Interviewer: The target is a filamentous hemagglutinin N-terminal domain-containing protein from Campylobacter jejuni: MLYQVGGGKFTHGTSGTIHTSGNTVTITGKGQNHVIQWGGGFNIAQGESVNFTTSGKNYLNIAYQKDASKINGALNGGNNNIFLVNPMGVLIGKTGTITAGKFVASTTPLNDENVKTFFKARS

The starting nanobody, numbered sequentially along its chain, is: QVQLVETGGGLVQAGGSLRLSCAASGRSISNYYMAWFRQAPGTEREFVALIFTNGGKIYADSVKGRFVISRDNDKNMAYLQMNSLKSEDTAIYYCGAIPAGSNSYSTPPDAVDYWGQGTQVTVSS

Designer: All structures and binding outcomes here come from computer prediction, not laboratory measurement.

Interviewer: Is K57L/S104L predicted to bind less well than the starting design, our reference?

Designer: Yes, much less well. In the reference, CDR2's K57 makes backbone hydrogen bonds with target G96 and I98, while CDR3's S104 grazes target A105, S106 and T107. The variant has no reliable pose, so its contacts can't tell us which leucine is the trouble.

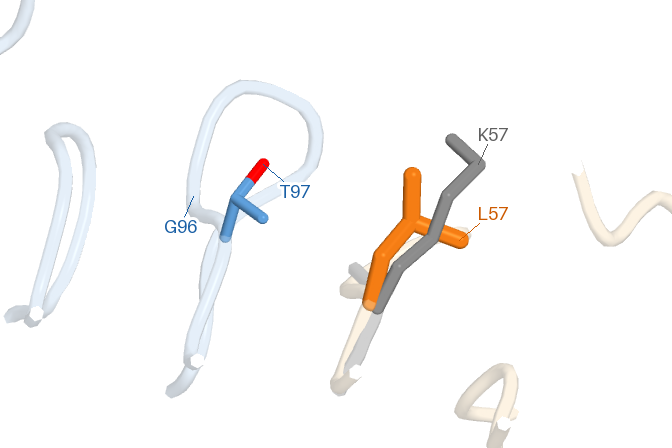
K57L near target G96 and T97, overlaid on the reference pose, with the old side chain gray, the new one orange and the target blue. Each close-up shows one of several predicted models, with close polar atoms joined by dashes; the text goes by what most predictions agree on, which may be fewer bonds.

Interviewer: Is N54G/Y105F predicted to be favourable or unfavourable?

Designer: Favourable, and it becomes the reference. CDR2's N54 hydrogen-bonds to target I92's backbone and rests against G93; glycine only brushes target K94, but binder G56 gains a backbone bond with G93. In CDR3, phenylalanine keeps tyrosine's packing against target I92, F103 and A105 and its backbone bond with A105. Glycine may let the loop settle, and losing a hydroxyl may suit that hydrophobic patch, but neither change is isolated.

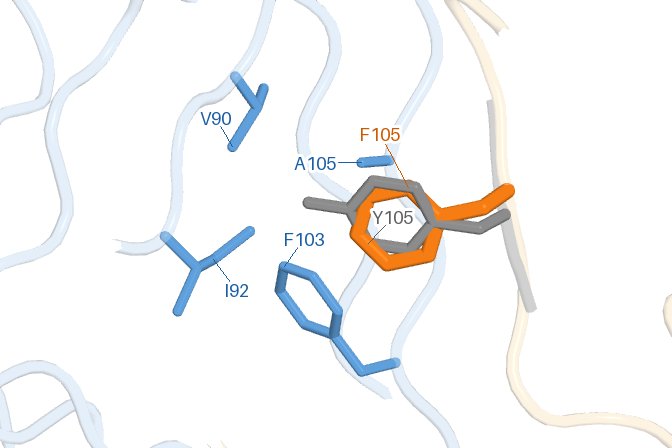
Y105F with target V90, I92, F103 and A105.

Interviewer: Quick check on F52L/D110E: predicted gain, loss, or wash?

Designer: A large loss. The reference's F52, in CDR2, lies against target I92, while D110, in CDR3, has no lasting contact. The variant's placement is too uncertain to explain the drop.

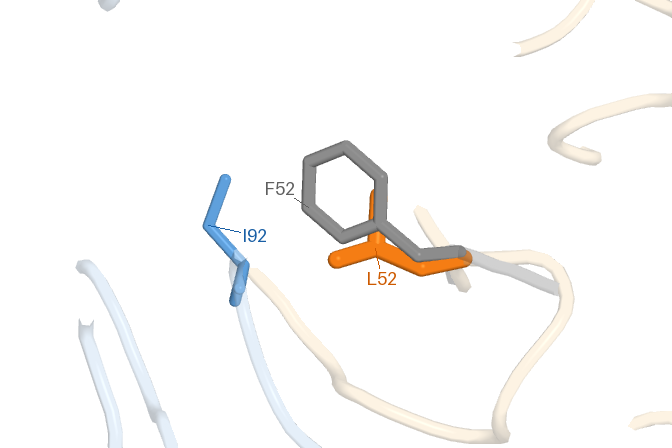
F52L beside target I92, overlaid on the reference pose.

Interviewer: Does P108G/D110E improve predicted binding?

Designer: Yes, greatly, so both changes carry forward. CDR3's P108 skims target K102; glycine gives that up, while the longer E110 just reaches the lysine. Framework D61 trades packing on target T99 for a backbone bond with A100. A freer loop and an acid near a positive charge could both help.

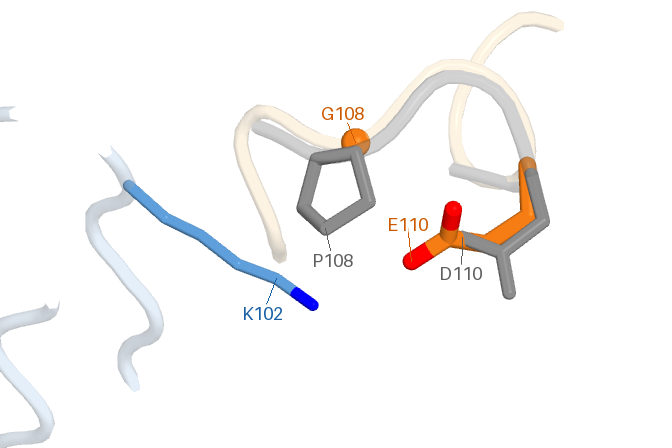
P108G/D110E beside target K102.

Interviewer: Is G55H/G56K expected to bind less well than this reference?

Designer: Yes, far less well. In CDR2, H55 loses glycine's light touch on target G93 and K94. K56 leans on target I92 and G93 instead of bonding to G93's backbone. Binder E110 gains a salt bridge with target K102, but binder K57 loses both backbone bonds and Y59 comes off target T97. Side chains on this turn may disturb the neighbouring strand pairing.

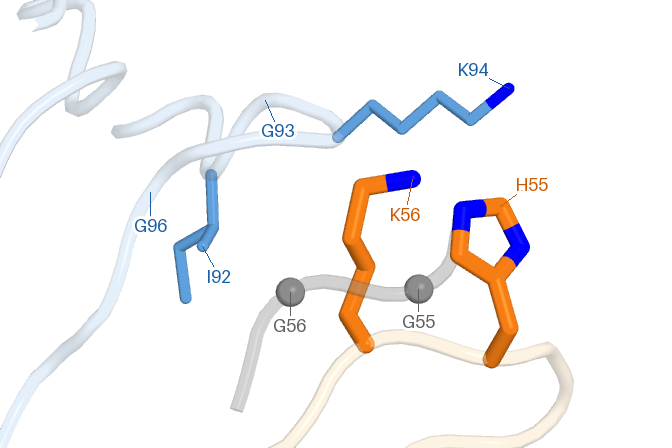
G55H/G56K with target I92, G93, K94 and G96.

Interviewer: How is F52L/S102R predicted to act, favourably or unfavourably?

Designer: Favourably, making it the new reference. Leucine sits against target I92 as phenylalanine does, and neither serine nor arginine at CDR3 position 102 holds a steady contact, so the contacts don't explain the gain. F52L's earlier failure evidently depends on its context.

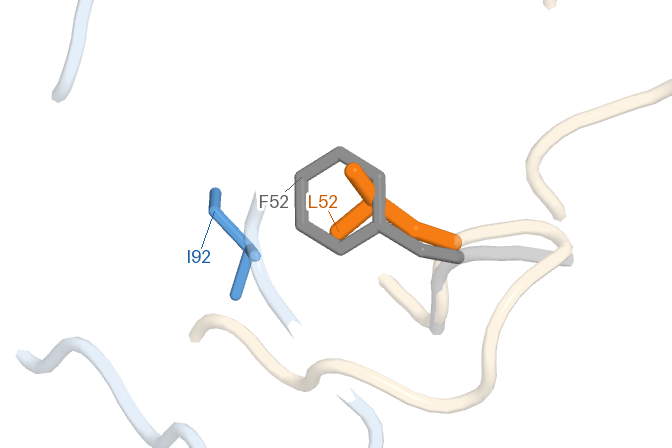
F52L beside target I92.

Interviewer: And R102S/S104I: gain, loss, or wash?

Designer: A predicted loss. Binder position 102 still has no stable contact. Binder S104 nestles against target S106, whereas isoleucine only grazes V104, A105 and S106. Either the looser fit or removing arginine could be responsible.

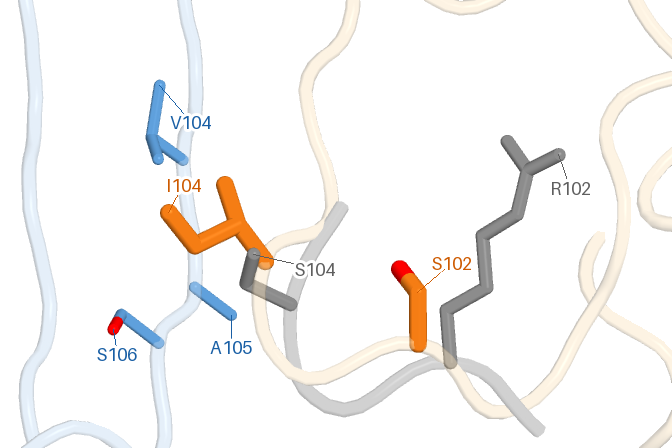
R102S/S104I with target V104, A105 and S106.

Interviewer: Does F105L/T107Y improve binding in the prediction?

Designer: No, it makes it much worse. Leucine keeps the backbone bond with target A105 but packs only against F103. Binder T107 hydrogen-bonds to target F103 through both backbone and side chain; tyrosine retains one bond and the packing, but loses the backbone pairing. Binder I58 also leaves target F103, and binder S104 leaves S106. The ring may be too bulky here.

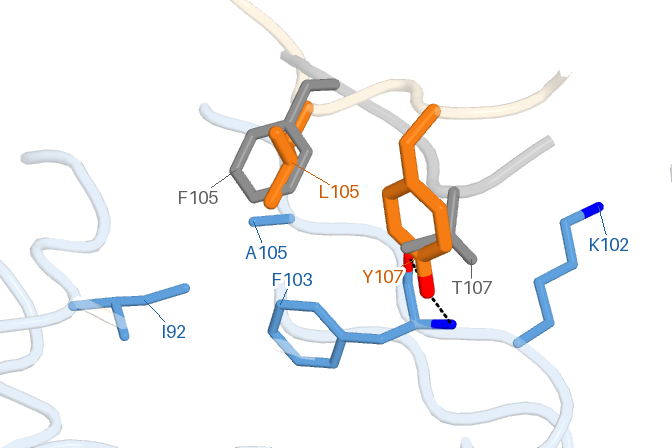
F105L/T107Y with target I92, K102, F103 and A105.

Interviewer: Is F105L/T107S predicted to bind less well than the reference?

Designer: No, about as well, and the reference stays. L105 keeps only its backbone bond, and S107 stops packing against target F103, yet serine preserves both of threonine's hydrogen bonds. This differs from the previous variant only at binder 107, which points to tyrosine as the problem there.

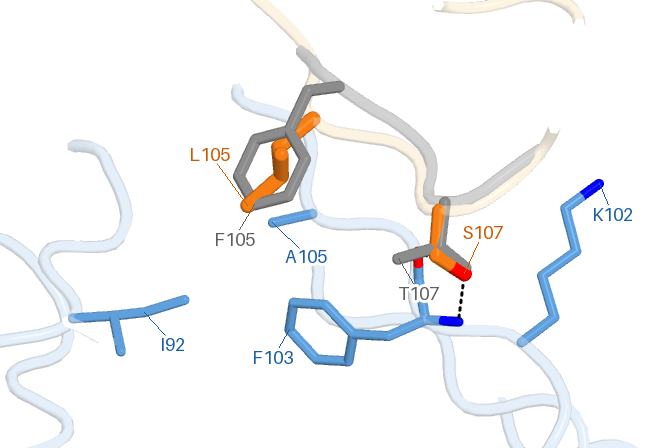
F105L/T107S with target I92, K102, F103 and A105.

Interviewer: Is Y59W/F105A favourable or unfavourable?

Designer: Strongly unfavourable, the prediction says. In CDR2, tryptophan keeps tyrosine's contact with target T97 and backbone bonds with I98 and A100. Alanine keeps its backbone bond but loses phenylalanine's packing. Binder N103 shifts from target T107 to G89 and V90, and binder D61 loses its bond with target A100. Either the larger ring or the emptied space could unsettle the fit.

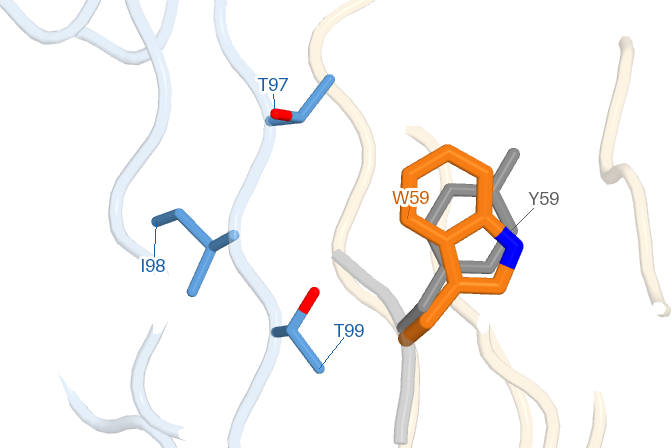
Y59W with target T97, I98 and T99.

Interviewer: Quick check on G56Y/F105Q: gain, loss, or wash?

Designer: A large predicted loss, with no trustworthy pose. Tyrosine replaces the glycine that bonds to target G93, and polar glutamine replaces the ring against target F103 and A105. Crowding and a polarity mismatch are both plausible, but unconfirmed.

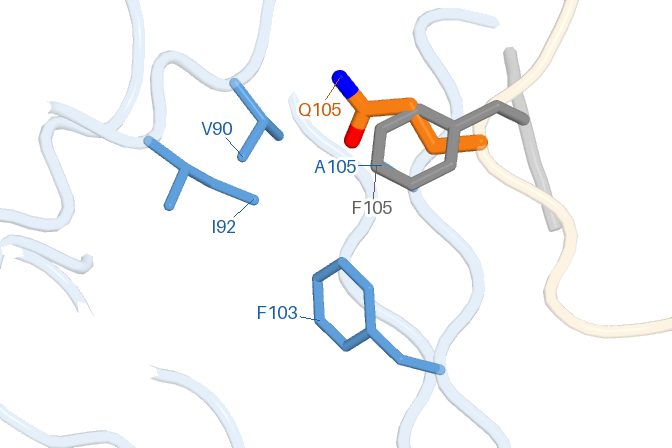
F105Q with target V90, I92, F103 and A105, overlaid on the reference pose.

Interviewer: Does L52V/T107E improve predicted binding?

Designer: No, it's far worse. Valine still meets target I92. Glutamate lies against target K102 and keeps one hydrogen bond to F103, but the backbone pairing goes. Binder N103 also lets go of target T107, and binder Y59 of T97. As with tyrosine, a longer side chain may disrupt the pairing, though valine could contribute.

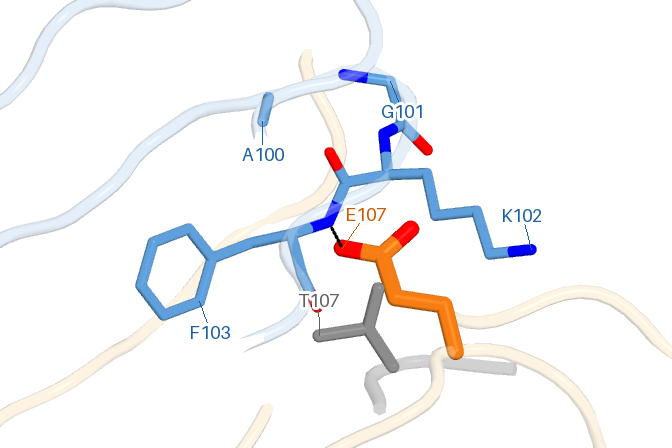
T107E with target A100, G101, K102 and F103.

Interviewer: Is S104Y/T107A expected to bind less well?

Designer: Yes, by a wide margin. Binder 104 switches its packing from target S106 to V104. Alanine keeps the backbone pairing with target F103 but loses the packing and the side-chain hydrogen bond. Since serine also loses that packing and is tolerated, the missing hydroxyl is a suspect.

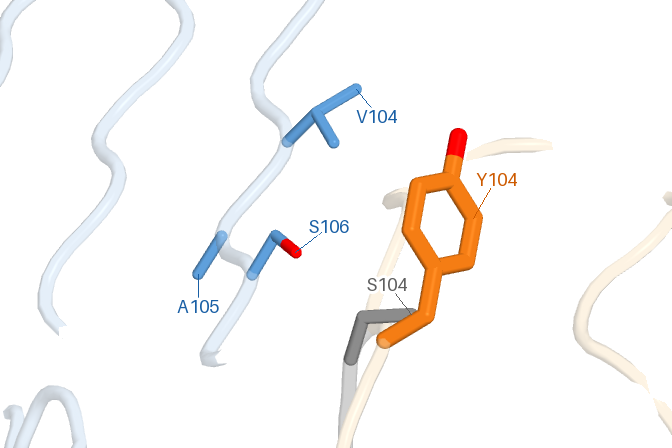
S104Y with target V104, A105 and S106.

Interviewer: Is N103D/S104Y predicted to be favourable or unfavourable?

Designer: Neither; it looks neutral, so the reference stands. In CDR3, aspartate keeps both hydrogen bonds that asparagine makes through its backbone to target T107. Y104 again rests on target V104. That suggests T107A drives the previous loss, unless aspartate compensates here.

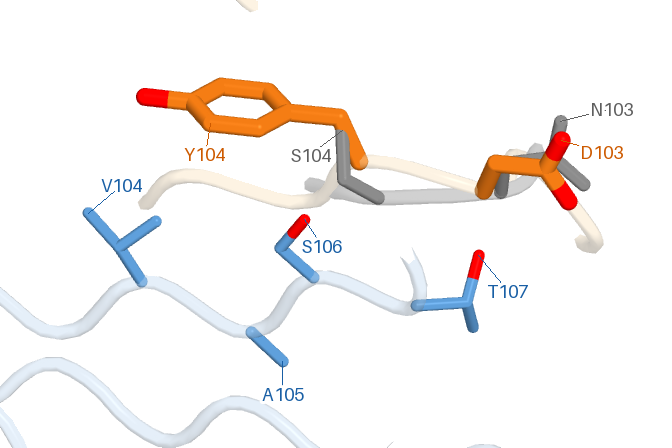
N103D/S104Y with target V104, A105, S106 and T107.

Interviewer: And N103F/S104I: gain, loss, or wash?

Designer: A large predicted loss. The new phenylalanine only brushes target A105 and T107, losing both hydrogen bonds. Isoleucine leaves target S106 and skims A105, although binder S106 gains contact with target V104. The ring may displace the backbone, but S104I appears in another losing variant, so the blame can't be separated.

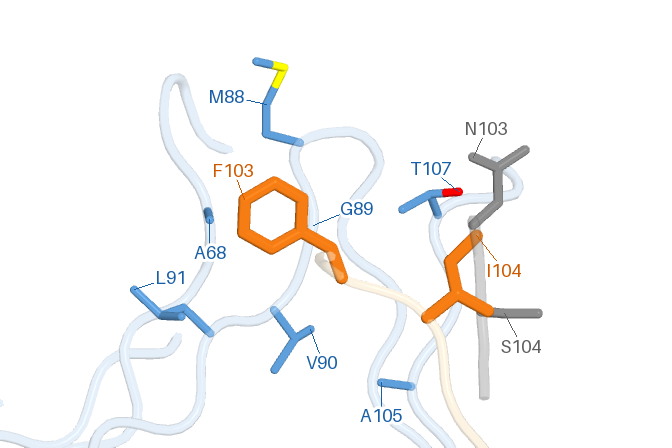
N103F/S104I near target G89, V90, A105 and T107, with the reference binder overlaid on the variant's pose.

Interviewer: Which design comes out best overall?

Designer: The one carrying F52L/N54G/S102R/Y105F/P108G/D110E. It has a confident modelled interface and is predicted to bind far better than the start.

Its sequence is: QVQLVETGGGLVQAGGSLRLSCAASGRSISNYYMAWFRQAPGTEREFVALILTGGGKIYADSVKGRFVISRDNDKNMAYLQMNSLKSEDTAIYYCGAIPAGRNSFSTGPEAVDYWGQGTQVTVSS

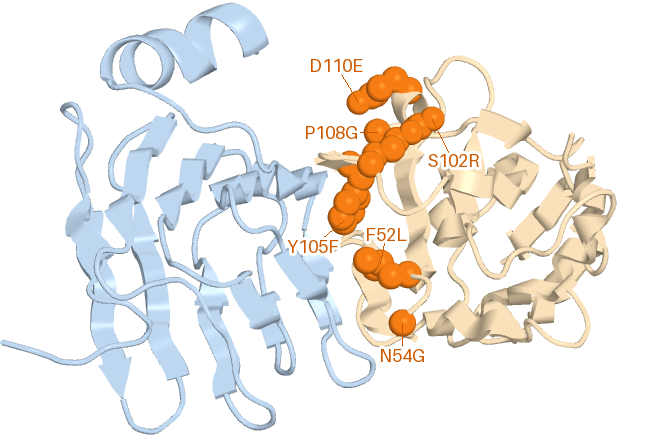
The final complex, with the target pale blue, the binder pale orange and side chains that differ from the start as orange spheres.

Interviewer: What does this target want from a binder?

Designer: The predictions favor backbone pairing along two stretches. Binder G56, K57, Y59 and D61 bond with target G93, G96, I98 and A100, while binder N103, F105 and T107 bond with target T107, A105 and F103.

Around those bonds, they favor hydrophobic side chains at binder 52, 58 and 105, covering target I92, I98 and F103; leucine can serve at 105 alongside S107. Binder 107 seems to need a small hydroxyl-bearing residue, threonine or serine, and 103 accepts asparagine or aspartate. Glycines at binder 54 and 108, glutamate at 110 and arginine at 102 each arrive in a favorable pair, so their individual value is uncertain.

The predictions disfavor variants with bulk at binder 55 and 56, tyrosine, glutamate or alanine at 107, alanine or glutamine at 105, phenylalanine at 103, or isoleucine or leucine at 104, though these also come from paired changes. Above all, avoid trading away backbone pairing for a new side-chain contact.